# Mutational analysis of a nanobody designed against Tad2

The target is a Thoeris anti-defense Tad2 family protein from Limosilactobacillus.

Target sequence: MKISEAIEKAEKAGTNRGIRQTTKWEDLRIVPTDTDKCCLVYEGDKLLSSRWNPKKEDLVADDWTLA

Starting nanobody, numbered sequentially rather than by an antibody scheme: DVQLVESGGGLVQAGGSLRVSCAASGRTSSLIFTGWFRQAPGKEREFVAAIRLSRGRTYYADSVKGRFTISRDSAKNTVYLQMNSLKPEDTAVYYCAATSTFAESKTDFERLSNYWGQGTQVTVSS

The two are predicted to dock like this:
């Protein structure tokens, strides 16, 4: 699914796990926020970065799903 | 400034086991991932396994999950691939690869790896 749909479904799921791409490492996930925390990057349960820096190909990808 | 040397390849019967090693030398402290690819004659090179060196996180191709184990010895700057329950389909040249850039996928790992070994032949007889 597209990134915007994946974000909406992940928020409705209420788990706070965010989204991931099926073509990337299985434990690499993005937690979008509406706050100054921006979009968080996790490896499993460990925060890797508070600054997700996507490429254009990530934004237009159709391989997004709930983490 | 990083050199990778594979060893431990050979001939083994189906169902057998083999361990291959990848020794890294030079400026190894910059490495983030080390892992393995393989290429059989007439086929494209394919991802086998990778390890994130700082955290020890491991990733495997679906075709080898449960049979192969990647591990590291940080003191020796060496990464191992333990291959169990070997099948004739595992016959290939196994290449060690490493990157100093964070890879987000097996495709990124292949593309971003600047350091490659010369390969070691693994042959699994039926």
């Amino acid at each position: 699914m597209k990134i915007s749909e994946a974000i909406e479904k992940a928020e409705k799921a209420g788990t706070n796990r965010g989204i991931r791409q099926t073509t990337k490492w299985e434990d690499l996930r993005i937690v979008p926020t509406d706050t100054d925390k921006c979009c968080l990057v996790y490896e499993g349960d460990k925060l890797l970065s508070s600054r997700w820096n996507p490429k254009k190909e990530d934004l237009v990808a159709d391989d997004w799903t709930l983490a | 400034d990083v050199q990778l040397v594979e060893s431990g390849g050979g001939l083994v019967q189906a169902g057998g086991s083999l361990r291959v090693s990848c020794a890294a030398s030079g400026r190894t402290s910059s490495l983030i991932f080390t892992g393995w690819f393989r290429q059989a004659p007439g086929k494209e090179r394919e991802f086998v396994a990778a390890i994130r060196l700082s955290r020890g996180r491991t990733y495997y191709a679906d075709s080898v999950k449960g049979r192969f184990t990647i591990s590291r010895d940080s003191a020796k700057n060496t990464v191992y691939l333990q291959m169990n329950s070997l099948k004739p389909e595992d016959t290939a040249v196994y290449y060690c690869a490493a990157t100093s850039t964070f890879a987000e996928s097996k495709t990124d790992f292949e593309r971003l790896s600047n350091y490659w070994g010369q390969g070691t032949q693994v042959t699994v007889s039926s």

All structures and binding effects are computed rather than measured, and may be mistaken.

## Binder Arg52 and the CDR3 loop

Arg52Ala, compared with the starting design, is predicted to reduce affinity for the target. In CDR2, Arg52 lies against target Glu43 and forms a salt bridge with it, whereas the short, neutral alanine makes no lasting contact. Binder Tyr59 gains a hydrogen bond to Glu43, which apparently cannot replace the charge pair. The starting design remains the template, the best design so far, from which each new candidate is made.

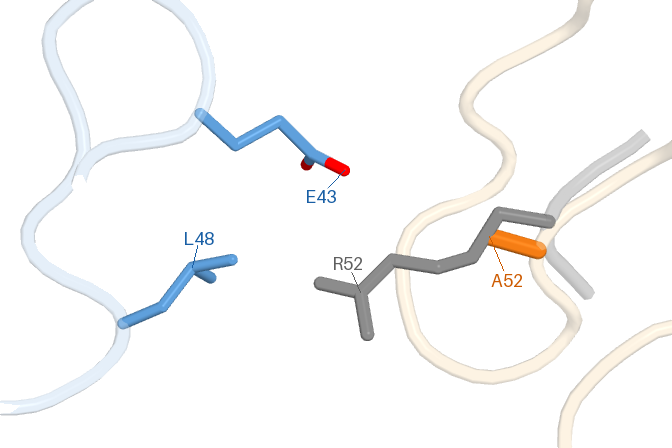
Arg52Ala near target Glu43 and Leu48, with the old side chain in gray, the new one in orange and target residues in blue. The close-ups each come from a single predicted structure, whose polar contacts are dashed; only those that persist from model to model count as bonds in the text.

Lys106Val weakens predicted binding. Both side chains at this CDR3 position rest against target Trp25, and binder Arg57 gains packing with target Asp27, so no lost contact explains the result. Lysine's long, flexible chain and positive charge may suit the indole ring better than a short, branched side chain does.

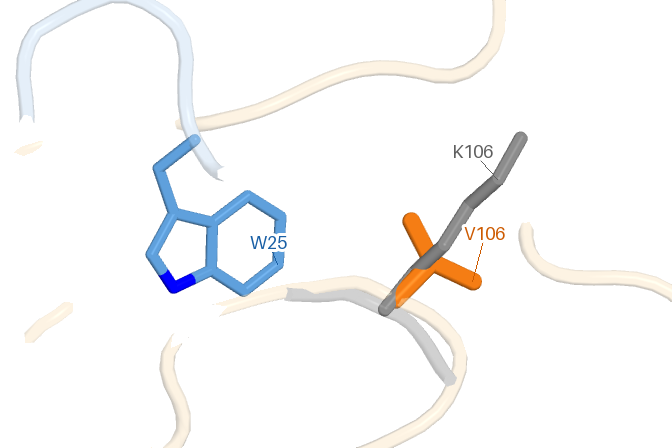
Lys106Val beside target Trp25.

With Ser105His in place, the binder is expected to underperform the template by a wide margin. Ser105 in CDR3 sits against target Lys24, and the histidine candidate cannot be placed reliably on the target. An imidazole ring may need more room than this site offers, although there is no dependable structure to confirm a clash.

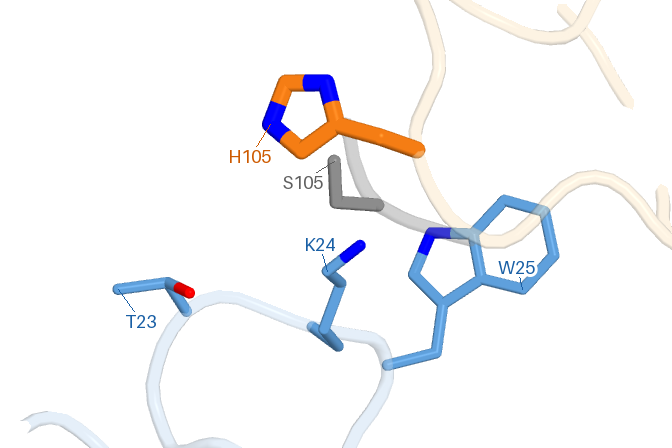
Ser105His with target Thr23, Lys24 and Trp25.

## CDR2 and the surroundings of target Trp25

In the Ala50Phe candidate, modelled recognition of the target is much poorer. Ala50 in CDR2 only grazes target Trp25, and with phenylalanine no trustworthy binding arrangement emerges. Binder Phe33, Phe47, Tyr59, Lys106 and Phe109 already surround that tryptophan, so another ring probably overcrowds the site.

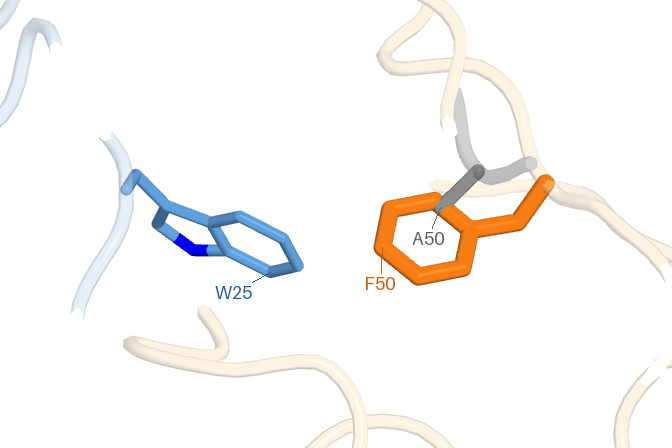
Ala50Phe beside target Trp25.

Arg55Lys is predicted to lower affinity relative to the template. Arg55 in CDR2 lies against target Glu43 and Lys46, forming a salt bridge with the first while sitting near the like charge of the second. The replacement lysine loses the bridge and only brushes Lys46. Keeping a positive charge is therefore not enough to keep the interaction with the glutamate.

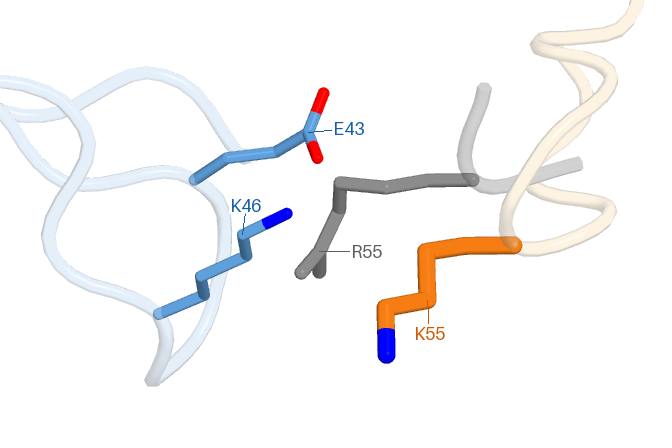
Arg55Lys with target Glu43 and Lys46.

Tyr59Phe weakens computed binding. Tyr59 in CDR2 spans target Trp25, Glu26 and Asp27 and hydrogen-bonds to Asp27, but phenylalanine retains only the Trp25 contact. Since the two side chains differ by just a hydroxyl, that group likely anchors the ring along this acidic stretch of the target loop.

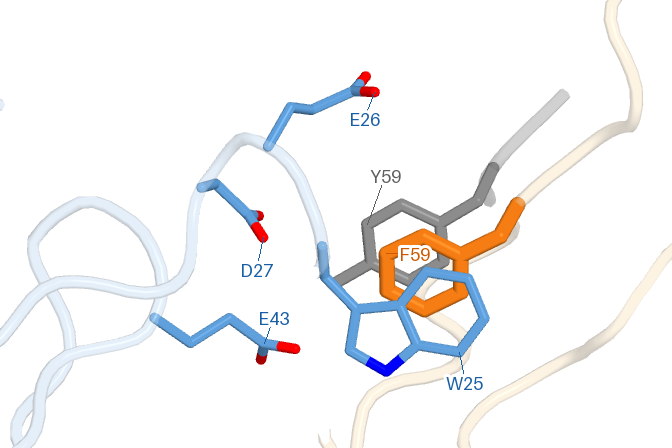
Tyr59Phe with target Trp25, Glu26, Asp27 and Glu43.

With Ala103Leu in place, the binder is predicted to fall far behind the template. Ala103 in CDR3 hydrogen-bonds to target Trp25 through its backbone, and the leucine candidate has no well-defined position on the target. Leucine offers the same backbone groups, so the cause is unclear; its bulk may disturb the loop shape that presents them.

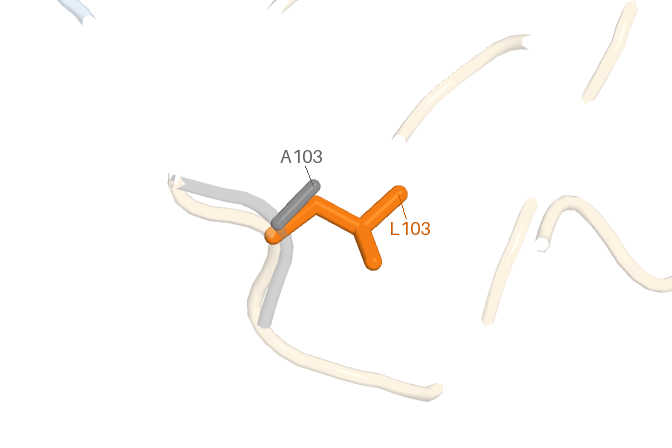
Ala103Leu, with no target residue close enough to be drawn.

In the Lys106Tyr candidate, predicted recognition of the target is poorer. Tyrosine maintains the packing of this CDR3 position against target Trp25, and binder Tyr59 gains a hydrogen bond to target Glu43. Again the contacts do not account for the loss. Valine and tyrosine both lack lysine's charge and flexibility, which suggests that one of these properties matters.

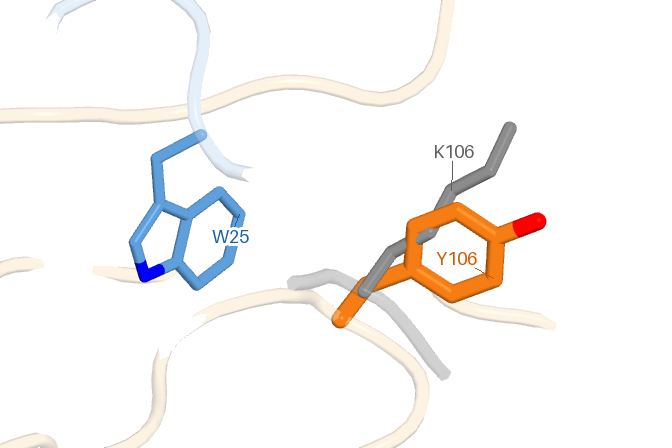
Lys106Tyr beside target Trp25.

Arg55Thr, compared with the template, is predicted to roughly preserve affinity. Threonine gives up the salt bridge and makes only glancing contact with target Glu43 and Lys46. Binder Arg57 now bridges to Glu43, while binder Arg52 comes near the like charge of Lys46. Unlike lysine, threonine also removes the positive charge at position 55, which together with the new bridge may offset the loss. The mutation is not carried forward.

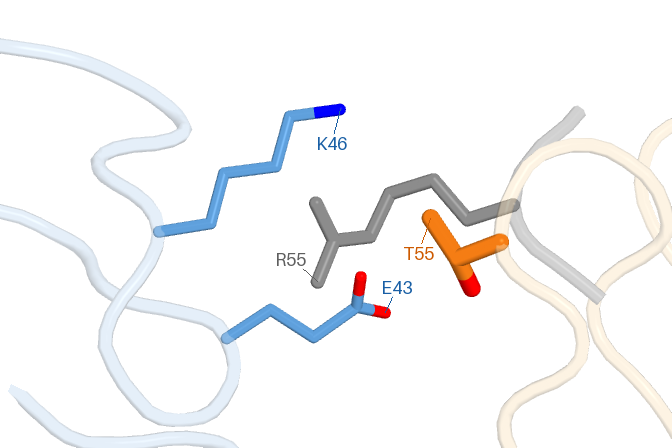
Arg55Thr with target Glu43 and Lys46.

Tyr59Ser weakens modelled binding. Serine still touches target Trp25 but loses the contacts with Glu26 and Asp27, including the hydrogen bond. Taken with the phenylalanine candidate, this suggests that neither a ring nor a hydroxyl suffices alone: the ring is needed to hold the hydroxyl within reach of the aspartate.

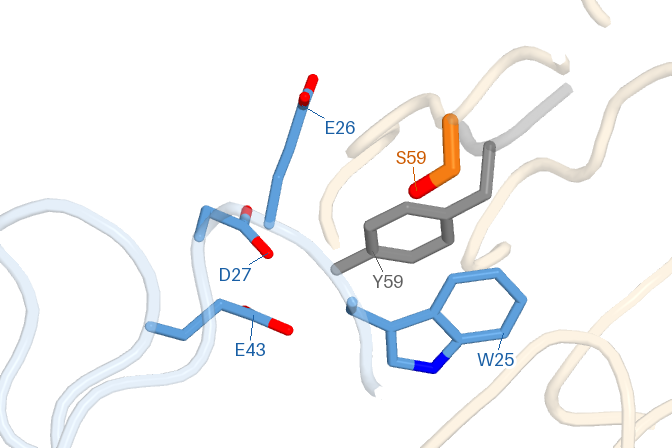
Tyr59Ser with target Trp25, Glu26, Asp27 and Glu43.

## The flank and contact face of CDR3

With Leu112Lys in place, the binder is predicted to outbind the template. Neither residue at this CDR3 position makes a persistent contact with the target, so direct interactions do not explain the gain. Exchanging a hydrophobic side chain for a charged one could influence loop conformation or longer-range electrostatics. This candidate becomes the template.

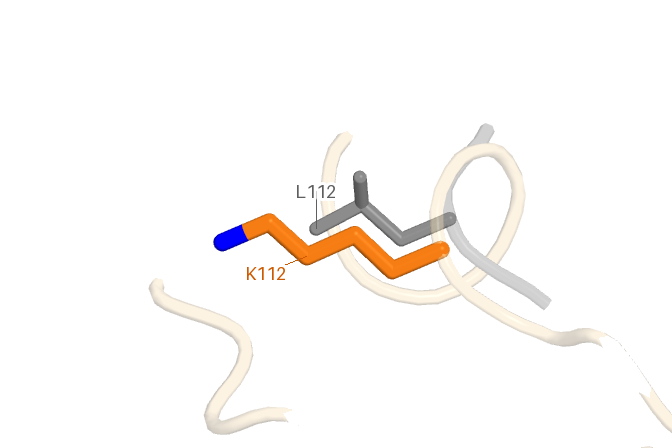
Leu112Lys, with no target residue close enough to be drawn.

In the Glu104Phe candidate, computed recognition of the target is far poorer. Glu104 in CDR3 lies against target Lys24 and Leu28 and forms a salt bridge with Lys24, although it is also near the like charge of target Asp58. Phenylalanine keeps the Leu28 contact and the backbone-to-backbone hydrogen bond with target Trp25, but no longer engages Lys24. Binder Arg55 also loses a hydrogen bond that it makes in the template to the backbone of target Glu43. The pairing with Lys24 seems to be worth much more than relief from repulsion by Asp58.

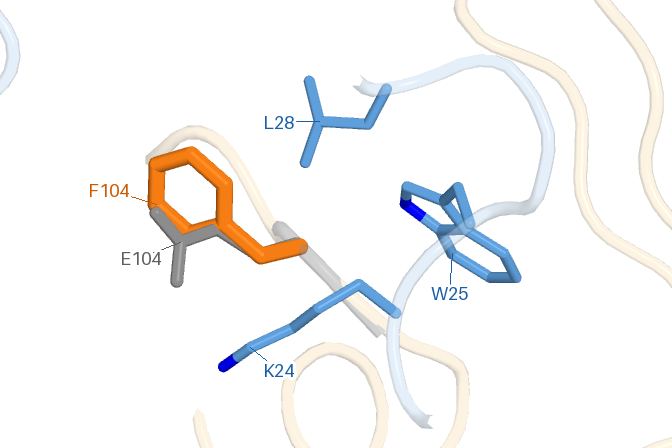
Glu104Phe with target Lys24, Trp25 and Leu28.

Ser105Thr is predicted to reduce affinity sharply relative to the template. Serine rests against target Lys24, whereas the threonine candidate yields no reliable complex. Threonine keeps the hydroxyl and adds only a methyl group, yet it fares as histidine does. Both results point to a tight space or a backbone conformation that favors a small, unbranched residue.

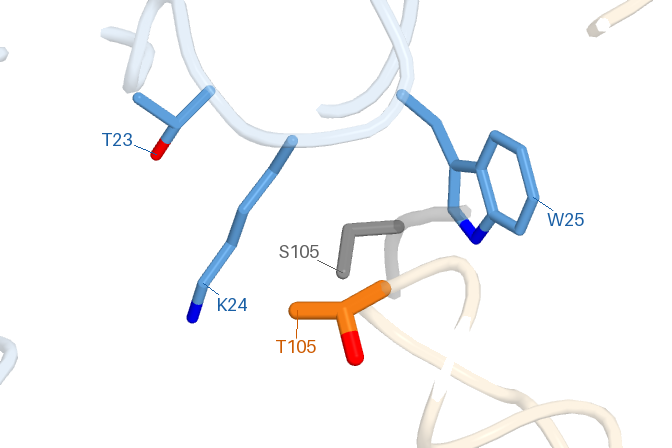
Ser105Thr with target Thr23, Lys24 and Trp25.

## The CDR1 and CDR2 loops

Ile32Asp improves predicted binding. This CDR1 position has no sustained contact with the target before or after the mutation, and binder Glu104 even loses its packing against target Leu28. The contacts thus leave the gain unexplained. As at position 112, a charged residue replaces a hydrophobic one outside the contact surface, and the effect is presumably indirect. The template now carries Ile32Asp and Leu112Lys.

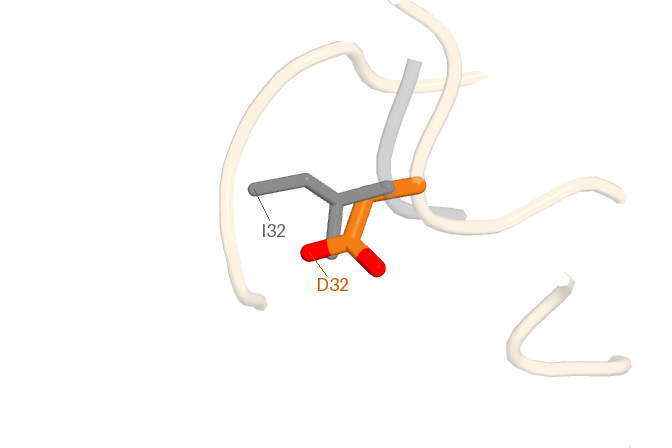
Ile32Asp, with no target residue close enough to be drawn.

With Arg52Tyr in place, the binder is expected to underperform the template. Tyrosine still lies against target Glu43 but cannot form a salt bridge. Binder Tyr59 gains a hydrogen bond to that glutamate, while binder Arg55 loses its bond to the glutamate's backbone. Alanine and tyrosine both fall short here, suggesting that position 52 needs charge as well as bulk.

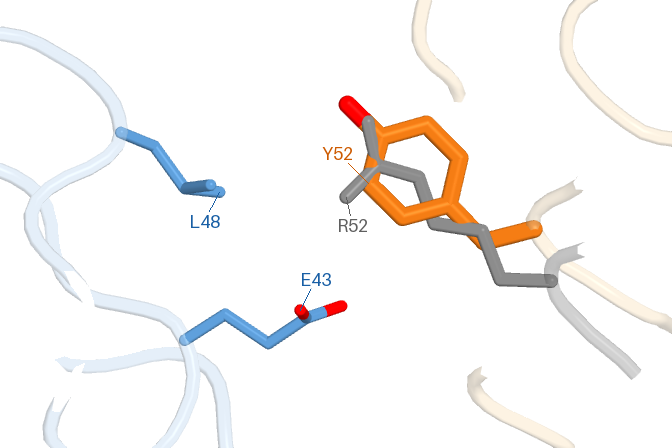
Arg52Tyr near target Glu43 and Leu48.

In the Phe33Tyr candidate, modelled recognition of the target is essentially intact. Either ring at this CDR1 position sits against target Trp25, and the added hydroxyl finds no new partner. The site seems to tolerate some polarity, and the template keeps phenylalanine.

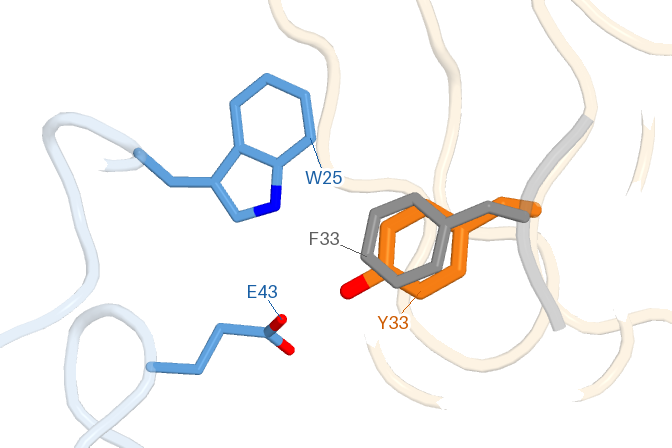
Phe33Tyr with target Trp25 and Glu43.

Tyr59Thr, compared with the template, is predicted to reduce affinity greatly. Like phenylalanine and serine, threonine keeps the contact with target Trp25 but loses those with Glu26 and Asp27. A new salt bridge between binder Lys65 and target Glu26 does not make up the difference. The result again favors tyrosine's reach, although the contacts do not show why this loss is larger.

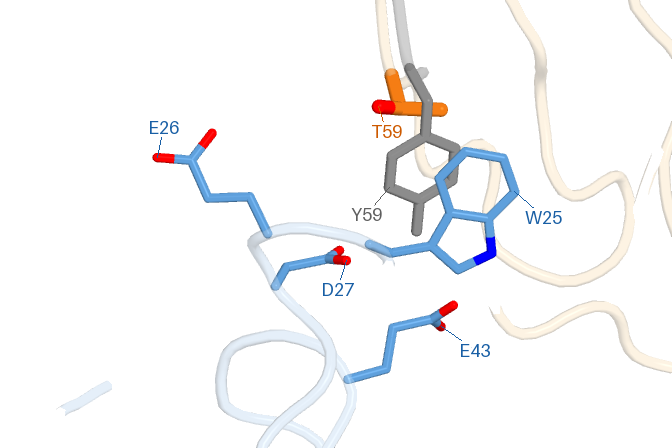
Tyr59Thr with target Trp25, Glu26, Asp27 and Glu43.

Ala50Met weakens computed binding. Methionine turns alanine's marginal contact with target Trp25 into full packing, but nearby binder Arg52 stops packing against target Glu43. Extra bulk at this CDR2 position may displace its neighbors, with flexible methionine less disruptive than rigid phenylalanine. A new contact can thus come with a net predicted loss.

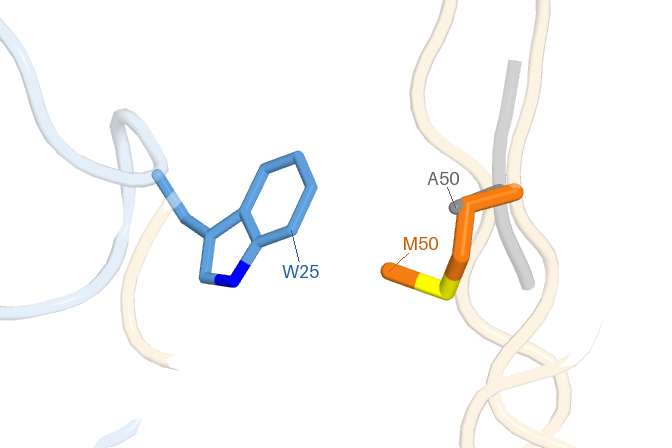
Ala50Met beside target Trp25.

With Phe33Arg in place, the binder is predicted to outbind the template. Arginine takes over the packing of this CDR1 position against target Trp25, so the gain involves no new partner. Its flat, positive guanidinium group may form a cation–π interaction with the indole, an inference consistent with the lack of benefit from neutral tyrosine. The mutation is retained.

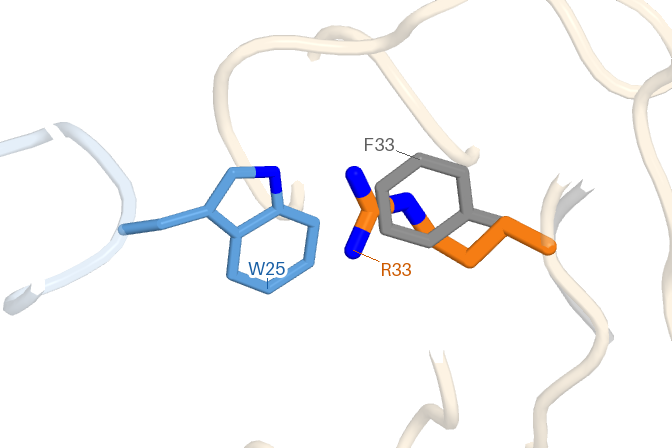
Phe33Arg beside target Trp25.

## The interface as a whole

The best design combines Ile32Asp, Phe33Arg and Leu112Lys. It is predicted to bind far better than the starting nanobody, and its interface is modelled with confidence.

Final sequence: DVQLVESGGGLVQAGGSLRVSCAASGRTSSLDRTGWFRQAPGKEREFVAAIRLSRGRTYYADSVKGRFTISRDSAKNTVYLQMNSLKPEDTAVYYCAATSTFAESKTDFERKSNYWGQGTQVTVSS

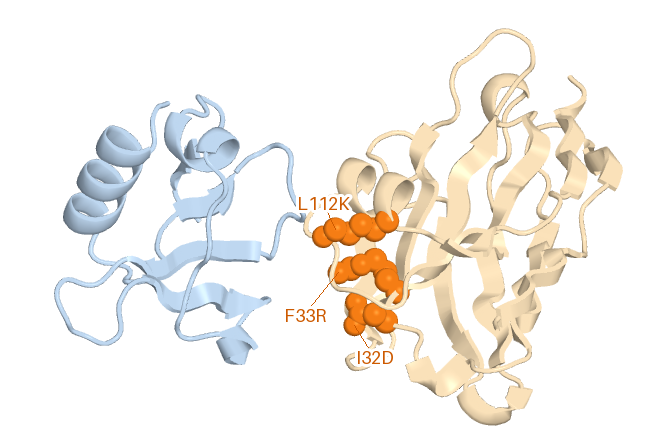
The final complex, with the target in pale blue, the binder in pale orange and the side chains that differ from the start as orange spheres.

The predictions favor a binder that surrounds target Trp25 and pairs with the charged residues nearby. Binder Arg33, Phe47, Tyr59, Lys106 and Phe109 enclose the tryptophan, with long, cationic side chains preferred over the aromatic ones examined at positions 33 and 106. The backbones of binder Ala103 and Glu104 add hydrogen bonds to the same residue.

Around this core, the favored binder has an acidic side chain at 104 for target Lys24, arginine at 52 for target Glu43, and tyrosine at 59, which in the final design hydrogen-bonds to target Asp27 and Glu43. Binder Arg57 bridges to Asp27 and binder Phe102 covers target Leu28 and Leu48, though neither is tested by mutation. Position 55 accepts arginine or threonine more readily than lysine. Outside the contact surface, binder Asp32 and Lys112 are favored for reasons that remain uncertain.

The predictions argue against enlarging binder Ala50, Ala103 or Ser105, neutralizing Arg52 or Glu104, and removing either the ring or the hydroxyl of Tyr59.